Engineer: I have two sequences, a target and a 91-residue minibinder. The target is a HEPN domain-containing protein from Saprospirales, perhaps one domain of it.
Target: MHTDIMDKDRSDILYATAKELLAAAEHEDERSAEDVVTHLICTNSRLSLSNFLAGYLIRRQIPVHHPVTLARLLEQCRSLDARFDSIDLTPIHCRHEAHDKDYCLETTQVDACLRIAQQARDIVMTDTPAY
Starting binder: SEKEEFVEKILERAQEVADERGVPLELLLIGLAGEFDIELNPDLVEITPEQIEALNSYIDALKEMSSNPLIKGQIDVLKAIREVYEEAEKQ

Predicted structure:
């Protein structure tokens, strides 16, 4: 009973954090090419995605499985909601290559990471309207 | 193993950060999964010097975000990862 209230509060923290991270990525993406730091777009997008997915699970009282990875979070979300089937992690699989300068320097490639985080936001915020 | 010891050190530092910042450890580790899969994926132990430079750049950028306690905790854990890696490199 009291645990259910705390799960909603924990999910709200994760969603608020995810929104801040995504907003930072979107702001960085809007900067001029001379000023943009492309790895921040990808990194903030990936962190935003993990917080949205975990928040979605915690809000529904679904245990987050350990070790926590984006792939596991997404698989758990997909088992509950087919809308997550549209999210493809391939553009962000470069975490071992996340510090590969050539891959993360191309703004069109990091924009795919941003779009994935935006997809997750749109899914979870449909069920949890922002006010 | 050396990888398991690295993960253990990171988890100890993450618990210390959670206690100091007053944030739940599980939220802190969940938030970091997107960047490092840090929660106990041994394949991430092989952080390269290039990854350390990117980590430094990311830490600097996050300092400009809001006073969100969870993000501040993430910054502290990222710094701890850097410290453990740098100590291992001195060997």
């Amino acid at each position: 009973m009291h645990t259910d209230i705390m799960d909603k509060d924990r999910s709200d923290i994760l969603y608020a954090t995810a929104k801040e991270l995504l907003a930072a990525a979107e702001h960085e993406d809007e900067r001029s090419a001379e000023d943009v730091v492309t790895h921040l777009i990808c990194t903030n997008s990936r962190l935003s995605l993990s917080n949205f997915l975990a928040g979605y699970l915690i809000r529904r009282q679904i245990p987050v499985h350990h070790p926590v990875t984006l792939a596991r979070l997404l698989e758990q979300c997909r088992s509950l909601d087919a809308r997550f089937d549209s999210i493809d992690l391939t553009p962000i699989h470069c975490r071992h290559e996340a510090h590969d300068k050539d891959y993360c320097l191309e703004t069109t490639q990091v924009d795919a990471c941003l779009r994935i985080a935006q997809q997750a936001r749109d899914i979870v915020m449909t069920d949890t309207p922002a006010y | 193993s050396e990888k398991e010891e690295f993960v253990e050190k990171i988890l100890e530092r993450a618990q210390e950060v959670a206690d100091e910042r007053g944030v739940p450890l599980e939220l802190l580790l969940i938030g970091l999964a997107g960047e490092f899969d840090i929660e106990l994926n041994p394949d991430l132990v092989e952080i390269t010097p290039e990854q350390i430079e990117a980590l430094n750049s990311y830490i600097d950028a996050l300092k400009e975000m809001s006073s969100n306690p969870l993000i501040k905790g993430q910054i502290d854990v990222l710094k701890a990862i850097r410290e453990v890696y740098e100590e291992a490199e001195k060997q």
Where do they meet?

Analyst: Mostly helix against helix. Binder helix 2 lies along a nonpolar strip of the target, with Leu27 on target Ile13 and Leu14, Ile30 on Ala54 and Val64, and Ala33 on Val68. Charges flank it: binder Glu26 pairs with target Arg10, and Glu35 with Arg46. Helix 3 places Tyr58 and Ala61 near target Leu40 and Thr43. The following loop and helix 4 reach target Thr17, Glu20 and Leu21. The structures and binding effects discussed here are computed, not measured.

Engineer: Take p.Ile30Leu/p.Ala33Ile/p.Glu39Lys. Ile30 and Ala33 sit in helix 2, and Glu39 in the loop after it, bonded to target His66. What happens?

Analyst: This variant is expected to be a weaker binder, so the template stays. Leu30 keeps Ala54 and Val64 and adds target Ile58, and Ile33 still meets Val68, but Lys39 has no steady partner. Elsewhere, binder Tyr58 loses Leu40 and its hydrogen bond to Asn44, and Ser66 loses Glu20. The added nonpolar bulk may not repay those polar losses, though three changes share the result.

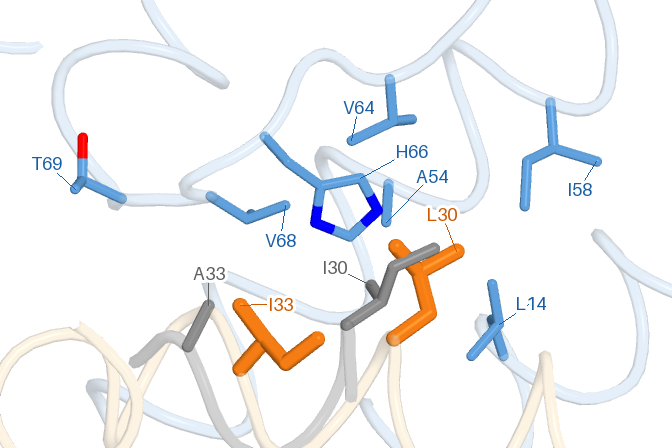
Close-up of p.Ile30Leu/p.Ala33Ile near target Ala54, Ile58, Val64 and Val68, with the old side chains gray, the new ones orange and the target blue. The close-ups each come from a single predicted structure, whose polar contacts are dashed; the description keeps to bonds found in a majority of the models.

Engineer: Now p.Gln51Glu/p.Tyr58Asp, both in helix 3. Gln51 only grazes target Arg95, while Tyr58 covers Leu40, Thr43 and Leu47 and bonds to Asn44.

Analyst: Predicted binding is stronger, and this variant becomes the template. Asp58 gives up the broad tyrosine contact for a hydrogen bond to target Thr43 and a salt bridge with Arg95. Glu51 lightly touches His99, and binder Ala61 now meets Thr43. A negative charge facing an arginine is a likely reason, but the two changes arrive together.

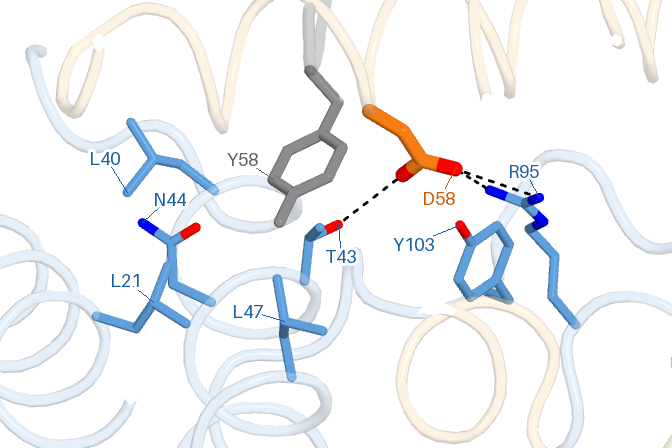
Close-up of p.Tyr58Asp near target Leu40, Thr43, Asn44, Leu47 and Arg95.

Engineer: What about p.Ile38Ser/p.Ser66Phe? Both are loop residues without a steady target contact.

Analyst: Predicted affinity is essentially unchanged, so the template stands. Phe66 gains target Glu20, Leu21 and Ala24, while Ser38 remains without a partner. The binder also shifts: Asp58 loses its salt bridge with Arg95 and Ala61 loses Thr43, while Ile30 gains Ser50, Leu55 gains His39 and Asp37 bonds to the backbone of Ala71. Gains and losses may simply cancel.

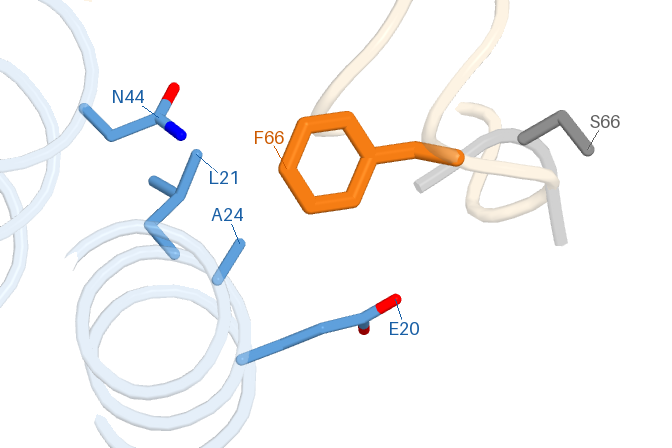
Close-up of p.Ser66Phe near target Glu20, Leu21, Ala24 and Asn44.

Engineer: Then p.Ala33Val/p.Glu51Tyr. Ala33 rests on target Val68, and Glu51 has only a light touch on His99.

Analyst: No real difference is predicted, and the template is kept. Val33 holds Val68 and adds target Thr69, and Tyr51 lies against His96. Binder Asp37 also reaches Thr69, and Asp58 presses on Thr43. These are all gains, so the contacts don't explain why the prediction stays level.

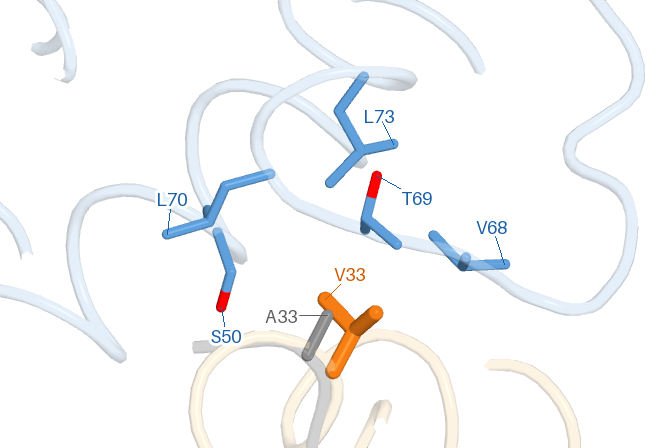
Close-up of p.Ala33Val near target Ser50, Val68, Thr69, Leu70 and Leu73.

Engineer: Consider p.Ile38Ser/p.Met65Ser/p.Ser66Phe, all in loops. Of the three old residues, only Met65 has a steady contact, with target Leu21.

Analyst: This variant is predicted to bind about as well as the template, which remains in place. Ser65 loses Leu21, while Phe66 covers Glu20, Leu21 and Ala24. Ser38 bonds to target His96, Ile30 gains Val64, and the backbone of Gly31 bonds to Ser50 and Asn51. The nonpolar phenylalanine may be standing in for the lost methionine.

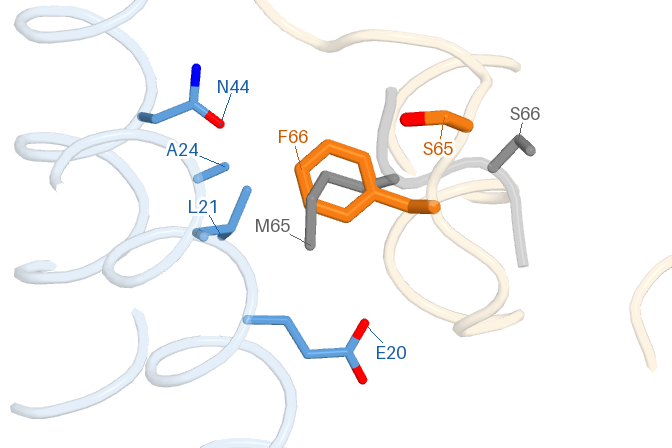
Close-up of p.Met65Ser/p.Ser66Phe near target Glu20, Leu21, Ala24 and Asn44.

Engineer: And p.Asp58Gln/p.Met65His/p.Leu70Asn? Asp58 holds target Thr43 and Arg95, Met65 meets Leu21, and Leu70, in helix 4, sits on Thr17.

Analyst: Together they are predicted to impair binding; the template is unchanged. Gln58 only brushes Thr43 and no longer pairs with Arg95. His65 contacts and bonds to target Glu20, and Asn70 meets Ile13 and bonds to Thr17, though binder Asn68 loses its own bond to Thr17. Ile30 and the backbone of Gly31 gain contacts too. Losing the negative charge at 58 is a plausible cause, but it can't be separated from the other changes.

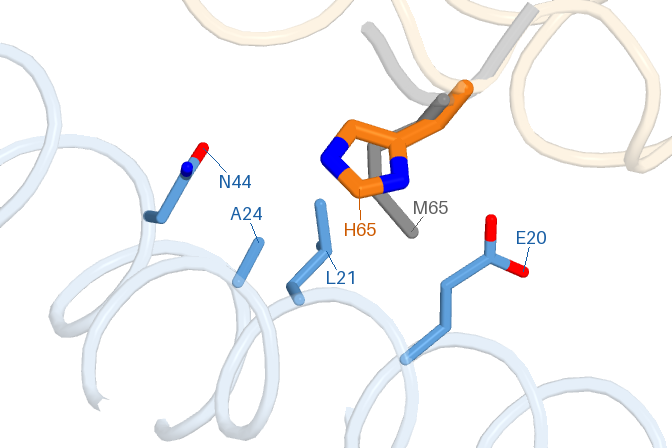
Close-up of p.Met65His near target Glu20, Leu21, Ala24 and Asn44.

Engineer: Try p.Glu39Lys/p.Glu51Asp. In this template Glu39 has slight contact with target Val68 and Thr69, and Glu51 with His99.

Analyst: Predicted binding is weaker, so this one is set aside. Lys39 comes only lightly near target His96, and Asp51 near Arg95 and His96. Elsewhere Ile30 gains Val64, Asp37 gains Thr69, and the backbone of Gly31 bonds to Ser50. The contacts don't account for the drop; a positive charge placed close to a basic part of the target is one possibility.

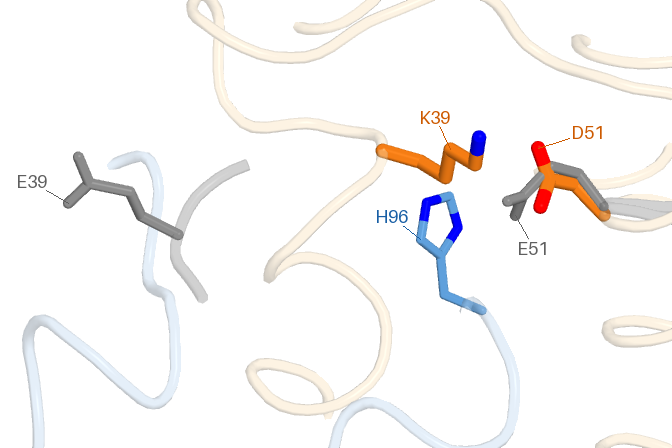
Close-up of p.Glu39Lys/p.Glu51Asp near target His96, with the old binder laid onto the new pose.

Engineer: Next, p.Phe36Tyr/p.Asp37Ala/p.Ile38Val, in the loop after helix 2. Phe36 grazes target Arg95, Asp37 has a salt bridge with Arg46, and Ile38 has no steady contact.

Analyst: Predicted affinity stays about level, and the template holds. Tyr36 lightly meets target Thr43, Leu47 and Arg95, Ala37 does the same with Val68 and Thr69, and Val38 rests on His96. Ile30 trades Ala54 for Val64, and Asp58 gains Thr43. Small new contacts may offset the lost charge pair.

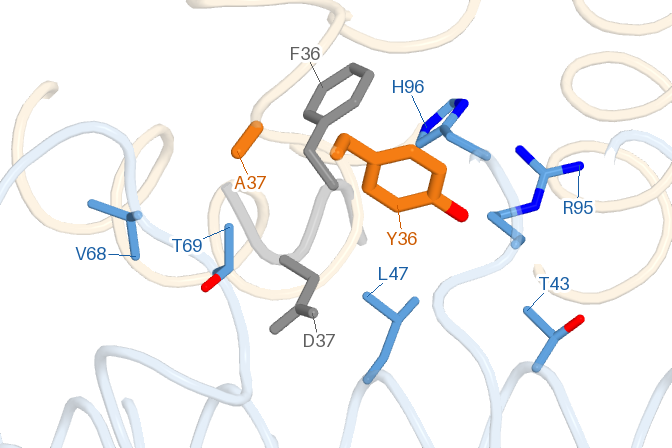
Close-up of p.Phe36Tyr/p.Asp37Ala near target Thr43, Leu47, Val68, Thr69, Arg95 and His96, with the old binder laid onto the new pose.

Engineer: How about p.Glu35Arg/p.Leu62Phe? Glu35, late in helix 2, lies close to target Thr43, Arg46 and Arg95. Leu62, in helix 3, meets Leu47.

Analyst: The pair is predicted to bind worse, and the template stays. Phe62 keeps Leu47, but Arg35 now sits near target Arg95, like charge beside like. Ala61 loses Thr43, Asn68 its bond to Glu20, and Ile71 its contact with Leu21, while Leu70 gains Ile13. Repulsion between the arginines is the likeliest reason.

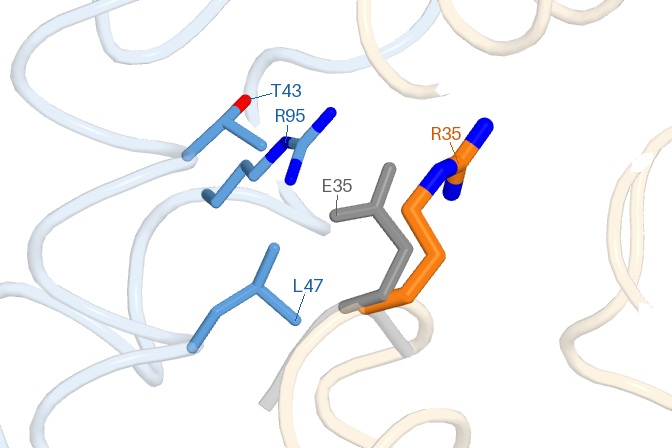
Close-up of p.Glu35Arg near target Thr43, Leu47 and Arg95.

Engineer: Now p.Ile30Val/p.Ile38Ser/p.Ser66Phe. Ile30 lies on target Ala54, and its backbone bonds to Ser50; 38 and 66 have no steady partner.

Analyst: This variant is expected to be a stronger binder, and it becomes the template. Val30 keeps Ala54, Phe66 covers target Glu20, Leu21 and Ala24, and Ser38 stays free. Asp58 adds His39 and Thr43, and the backbone of Glu35 bonds to Arg95. The same changes at 38 and 66 were neutral without Val30, so the smaller side chain at 30 seems to matter, at least in this company.

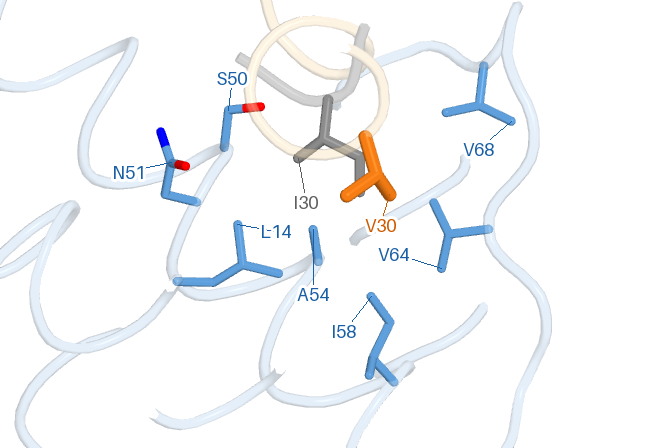
Close-up of p.Ile30Val near target Leu14, Ser50, Ala54, Ile58, Val64 and Val68.

Engineer: On that template, p.Ala33Gly/p.Ser57Gln. Ala33 rests on target Val68, and Ser57, in helix 3, is just within reach of His39.

Analyst: Predicted affinity falls, so the template is retained. Gly33 has only faint contact with target Ser50 and Val68. Gln57 does settle against His39, and the backbone of Gly31 bonds to Asn51. Glycine has no side chain to offer Val68, which may outweigh the gains.

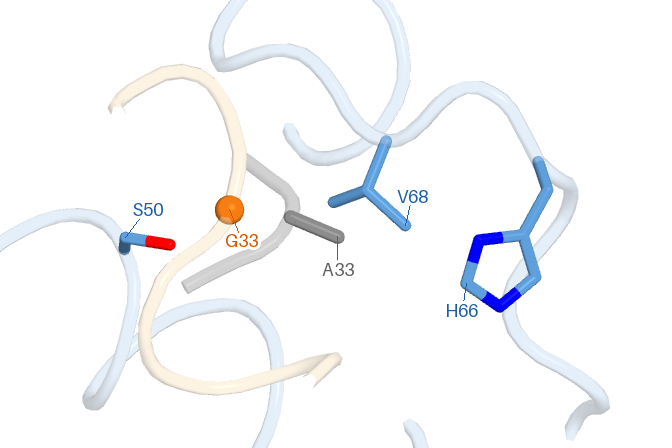
Close-up of p.Ala33Gly near target Ser50, His66 and Val68.

Engineer: And p.Leu44Lys/p.Ser57Asn? Leu44 is a loop residue away from the target, and Ser57 is as before.

Analyst: This variant is predicted to be a weaker binder, and the template stays. Lys44 still touches nothing steadily, while Asn57 rests on target His39. Val30 gains Val68, Glu51 forms a salt bridge with Arg95, and the backbone of Gly31 bonds to Asn51. The listed contacts improve, so they don't explain the decline.

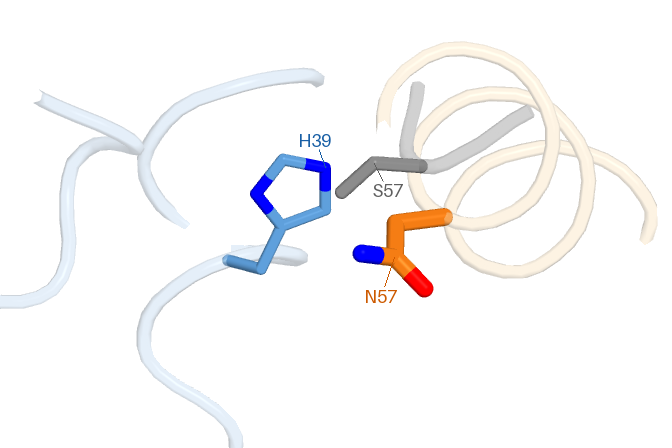
Close-up of p.Ser57Asn near target His39.

Engineer: Take p.Glu51Gln/p.Asp76Glu, in helices 3 and 4. Neither old residue has a steady target contact here.

Analyst: The prediction is for weaker binding, with no change of template. Gln51 bonds to the backbone of target Arg95, and Glu76 remains without contact. Val30 gains Ser50 and Asn51, but the backbone of Glu35 loses Arg95, Leu62 loses Leu47, and Asn68 loses Thr17. Removing a negative charge near Arg95 may contribute.

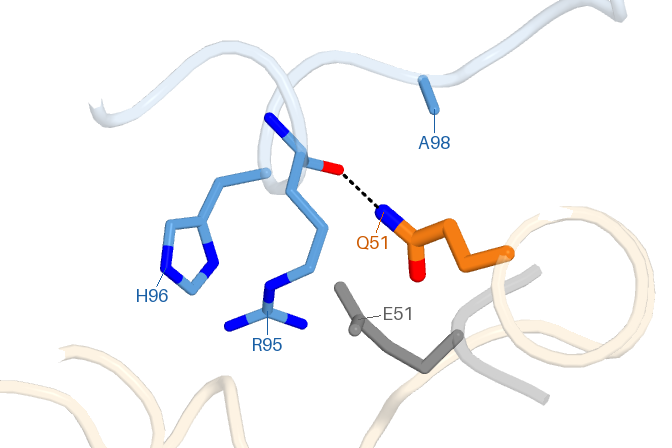
Close-up of p.Glu51Gln near target Arg95, His96 and Ala98, with the old binder laid onto the new pose.

Engineer: What of p.Glu26Trp/p.Gly34Asn, both in helix 2? Glu26 pairs with target Arg10, and the backbone of Gly34 bonds to Ser50 and to the backbone of Leu70.

Analyst: Predicted binding is much weaker, and the template stands. Trp26 finds target Leu14 and Ile58, and Asn34 meets Arg46, but the binder shifts. Val30 and Phe36 pick up contacts, yet Leu27 loses Arg10, and Glu35 loses its salt bridge with Arg46 and its backbone bond to Arg95. A likely factor is that asparagine is too large where glycine sits so close, though the lost Glu26 charge may count as well.

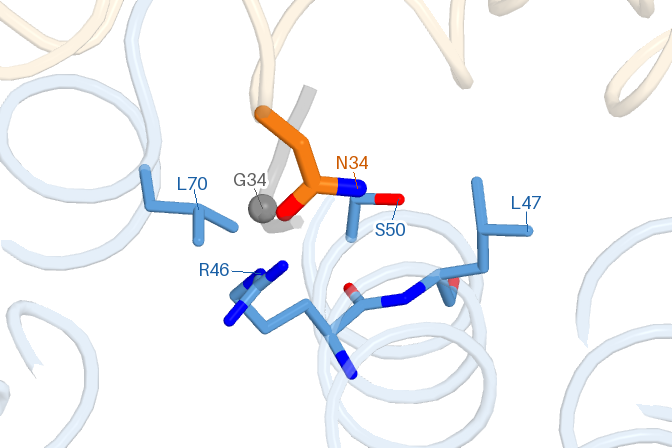
Close-up of p.Gly34Asn near target Arg46, Leu47, Ser50 and Leu70, with the old binder laid onto the new pose.

Engineer: Then p.Leu27Ile/p.Leu32Phe/p.Glu35Ser, also in helix 2. Leu27 covers target Arg10, Ile13 and Leu14, Leu32 grazes Leu47 and Ser50, and Glu35 pairs with Arg46 and Arg95.

Analyst: A large drop in affinity is predicted, so nothing carries forward. Ile27 keeps only target Leu14, Phe32 moves onto Pro67, and Ser35 barely reaches the two arginines. The binder shifts, and Leu62, Asn68 and Leu70 lose contacts with Leu47 and Thr17. An uncharged serine can't pair with arginines, which probably hurts, but the changes aren't separated.

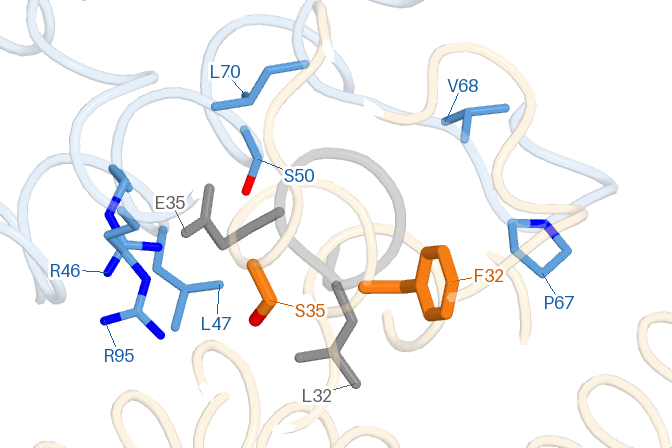
Close-up of p.Leu32Phe/p.Glu35Ser near target Arg46, Leu47, Ser50, Pro67, Val68, Leu70 and Arg95.

Engineer: Consider p.Leu70Met/p.Gln74Asn, in helix 4. Leu70 rests on target Thr17, and Gln74 bonds to Asn51.

Analyst: This variant is predicted to bind far worse, and the template remains. The model can't place it on the target with any confidence, so there are no new contacts to interpret. Asparagine is shorter than glutamine and may not reach Asn51, but that is only a guess.

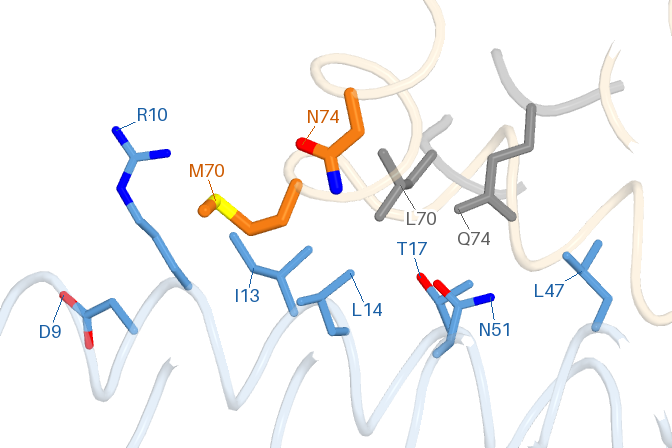
Close-up of p.Leu70Met/p.Gln74Asn near target Arg10, Ile13, Leu14, Thr17 and Asn51, with the variant laid onto the earlier design's pose.

Engineer: How does p.Leu11Gly/p.Leu29Phe/p.Leu32Phe fare? Leu11, in helix 1, rests on target His66; Leu29 just meets His66, and Leu32 just meets Leu47 and Ser50.

Analyst: It is predicted to impair binding, and the template is kept. Gly11 has only weak contact with His66 and Pro67. Phe29 covers target Ala54, Val64 and His66, with a backbone bond to Asn51, and Phe32 meets Pro67, with backbone bonds to Val68 and Leu70. Helix 1 gains Pro67, but the binder shifts: Leu27 loses Leu14, Val30 loses Ala54, and Glu35 loses its salt bridge with Arg46. Two bulky rings may displace helix 2.

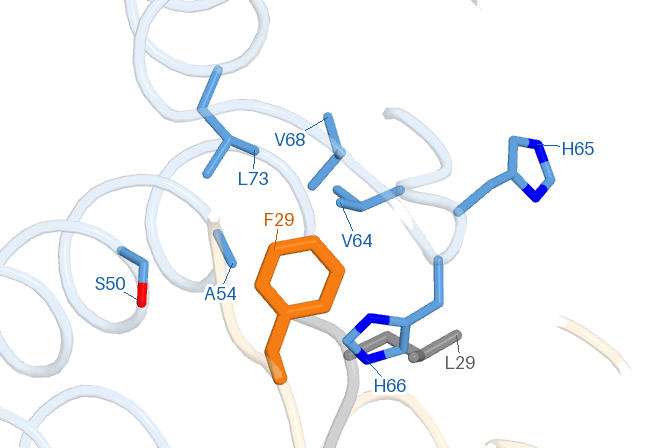
Close-up of p.Leu29Phe near target Ser50, Ala54, Val64, His66 and Val68, with the old binder laid onto the new pose.

Engineer: Now p.Ser57Asn/p.Asn68Ser. Ser57 is at the edge of target His39, and Asn68, in the loop before helix 4, bonds to Thr17 and Glu20.

Analyst: Predicted affinity rises, and this variant becomes the template. Asn57 settles against His39. Ser68 keeps its bond to target Thr17 and reaches Glu20 through its backbone. Glu35 gains Leu47, and Ser38 now contacts and bonds to His96. A small polar serine seems to suffice at 68, but the credit is shared with Asn57.

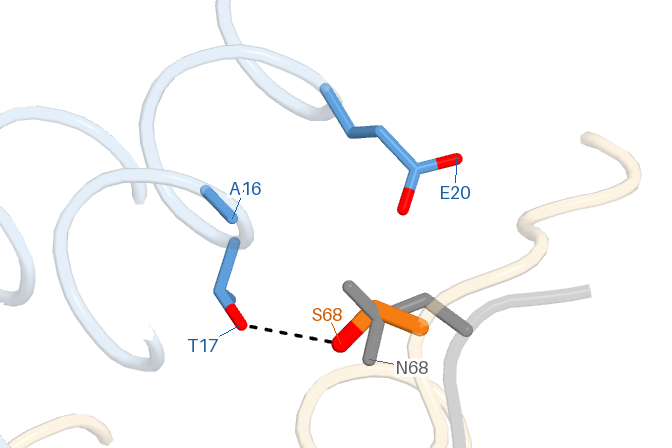
Close-up of p.Asn68Ser near target Ala16, Thr17 and Glu20.

Engineer: And p.Leu27Phe/p.Phe36Met? Leu27 covers target Arg10, Ile13 and Leu14, and Phe36 rests on Leu47 and Arg95.

Analyst: Predicted binding is much weaker, so the template doesn't change. Phe27 keeps all three neighbors, but Met36 has only slight contact with target Val68 and Thr69. The binder shifts, the backbone of Gly34 loses Ser50 and Leu70, and Glu35 loses contact with Arg46. The larger ring at 27 may force that shift, though Met36 could share the blame.

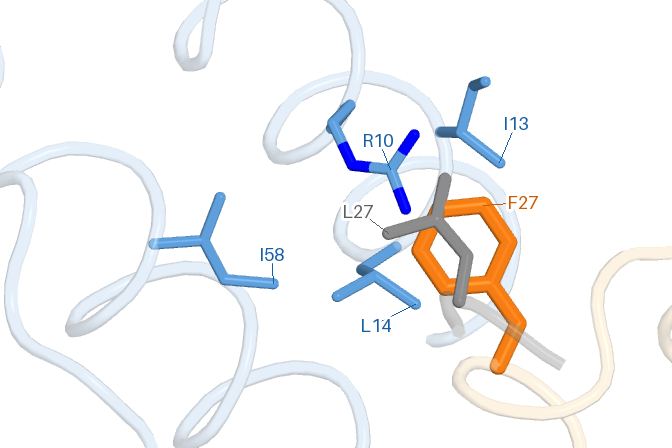
Close-up of p.Leu27Phe near target Arg10, Ile13, Leu14 and Ile58.

Engineer: So which design stands at the end?

Analyst: The template from p.Ser57Asn/p.Asn68Ser. Against the start it carries p.Ile30Val, p.Ile38Ser, p.Gln51Glu, p.Ser57Asn, p.Tyr58Asp, p.Ser66Phe and p.Asn68Ser, and it is expected to be a much stronger binder.
Final binder: SEKEEFVEKILERAQEVADERGVPLELLLVGLAGEFDSELNPDLVEITPEEIEALNNDIDALKEMFSSPLIKGQIDVLKAIREVYEEAEKQ

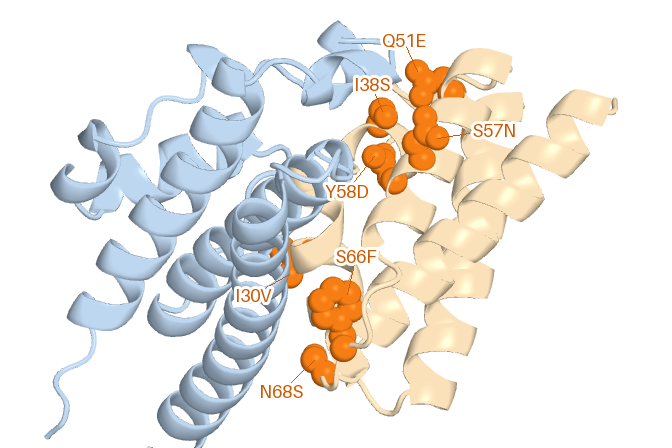
The whole final complex, with the target pale blue, the binder pale orange, and the side chains that differ from the start shown as orange spheres.

Engineer: What does this target want from a binder?

Analyst: The predictions favor a closely fitted helix 2. Leucine at 27 suits target Ile13 and Leu14; isoleucine and phenylalanine there both came with large predicted losses. Valine at 30 suits Ala54 and Val64. At 33, alanine works and valine is neutral, while glycine and isoleucine appear only in weaker variants. Glycine at 34 lets the backbone bond to Ser50 and Leu70.

Around that strip, the predictions favor negative charge: Glu26 toward target Arg10, Glu35 toward Arg46, and Asp58 toward Arg95. Arginine or serine at 35, glutamine at 58 and lysine at 39 all sit in weaker variants. Not every acid is essential, since losing Asp37 was neutral in its combination.

At the far end, Phe66 covers target Leu21 and Ala24, Ser68 bonds to Thr17 and Glu20, and Leu70 meets Ile13, Leu14 and Thr17. Asparagine and methionine at 70 both came with losses. Asn57 touches His39, but its own value is unsettled, as it appears in one weaker and one stronger variant.

What to avoid, then, is positive charge facing the target's arginines, extra bulk along helix 2, and any change that shifts the binder off this fit. Most changes were tried in combination, so these are leanings rather than rules.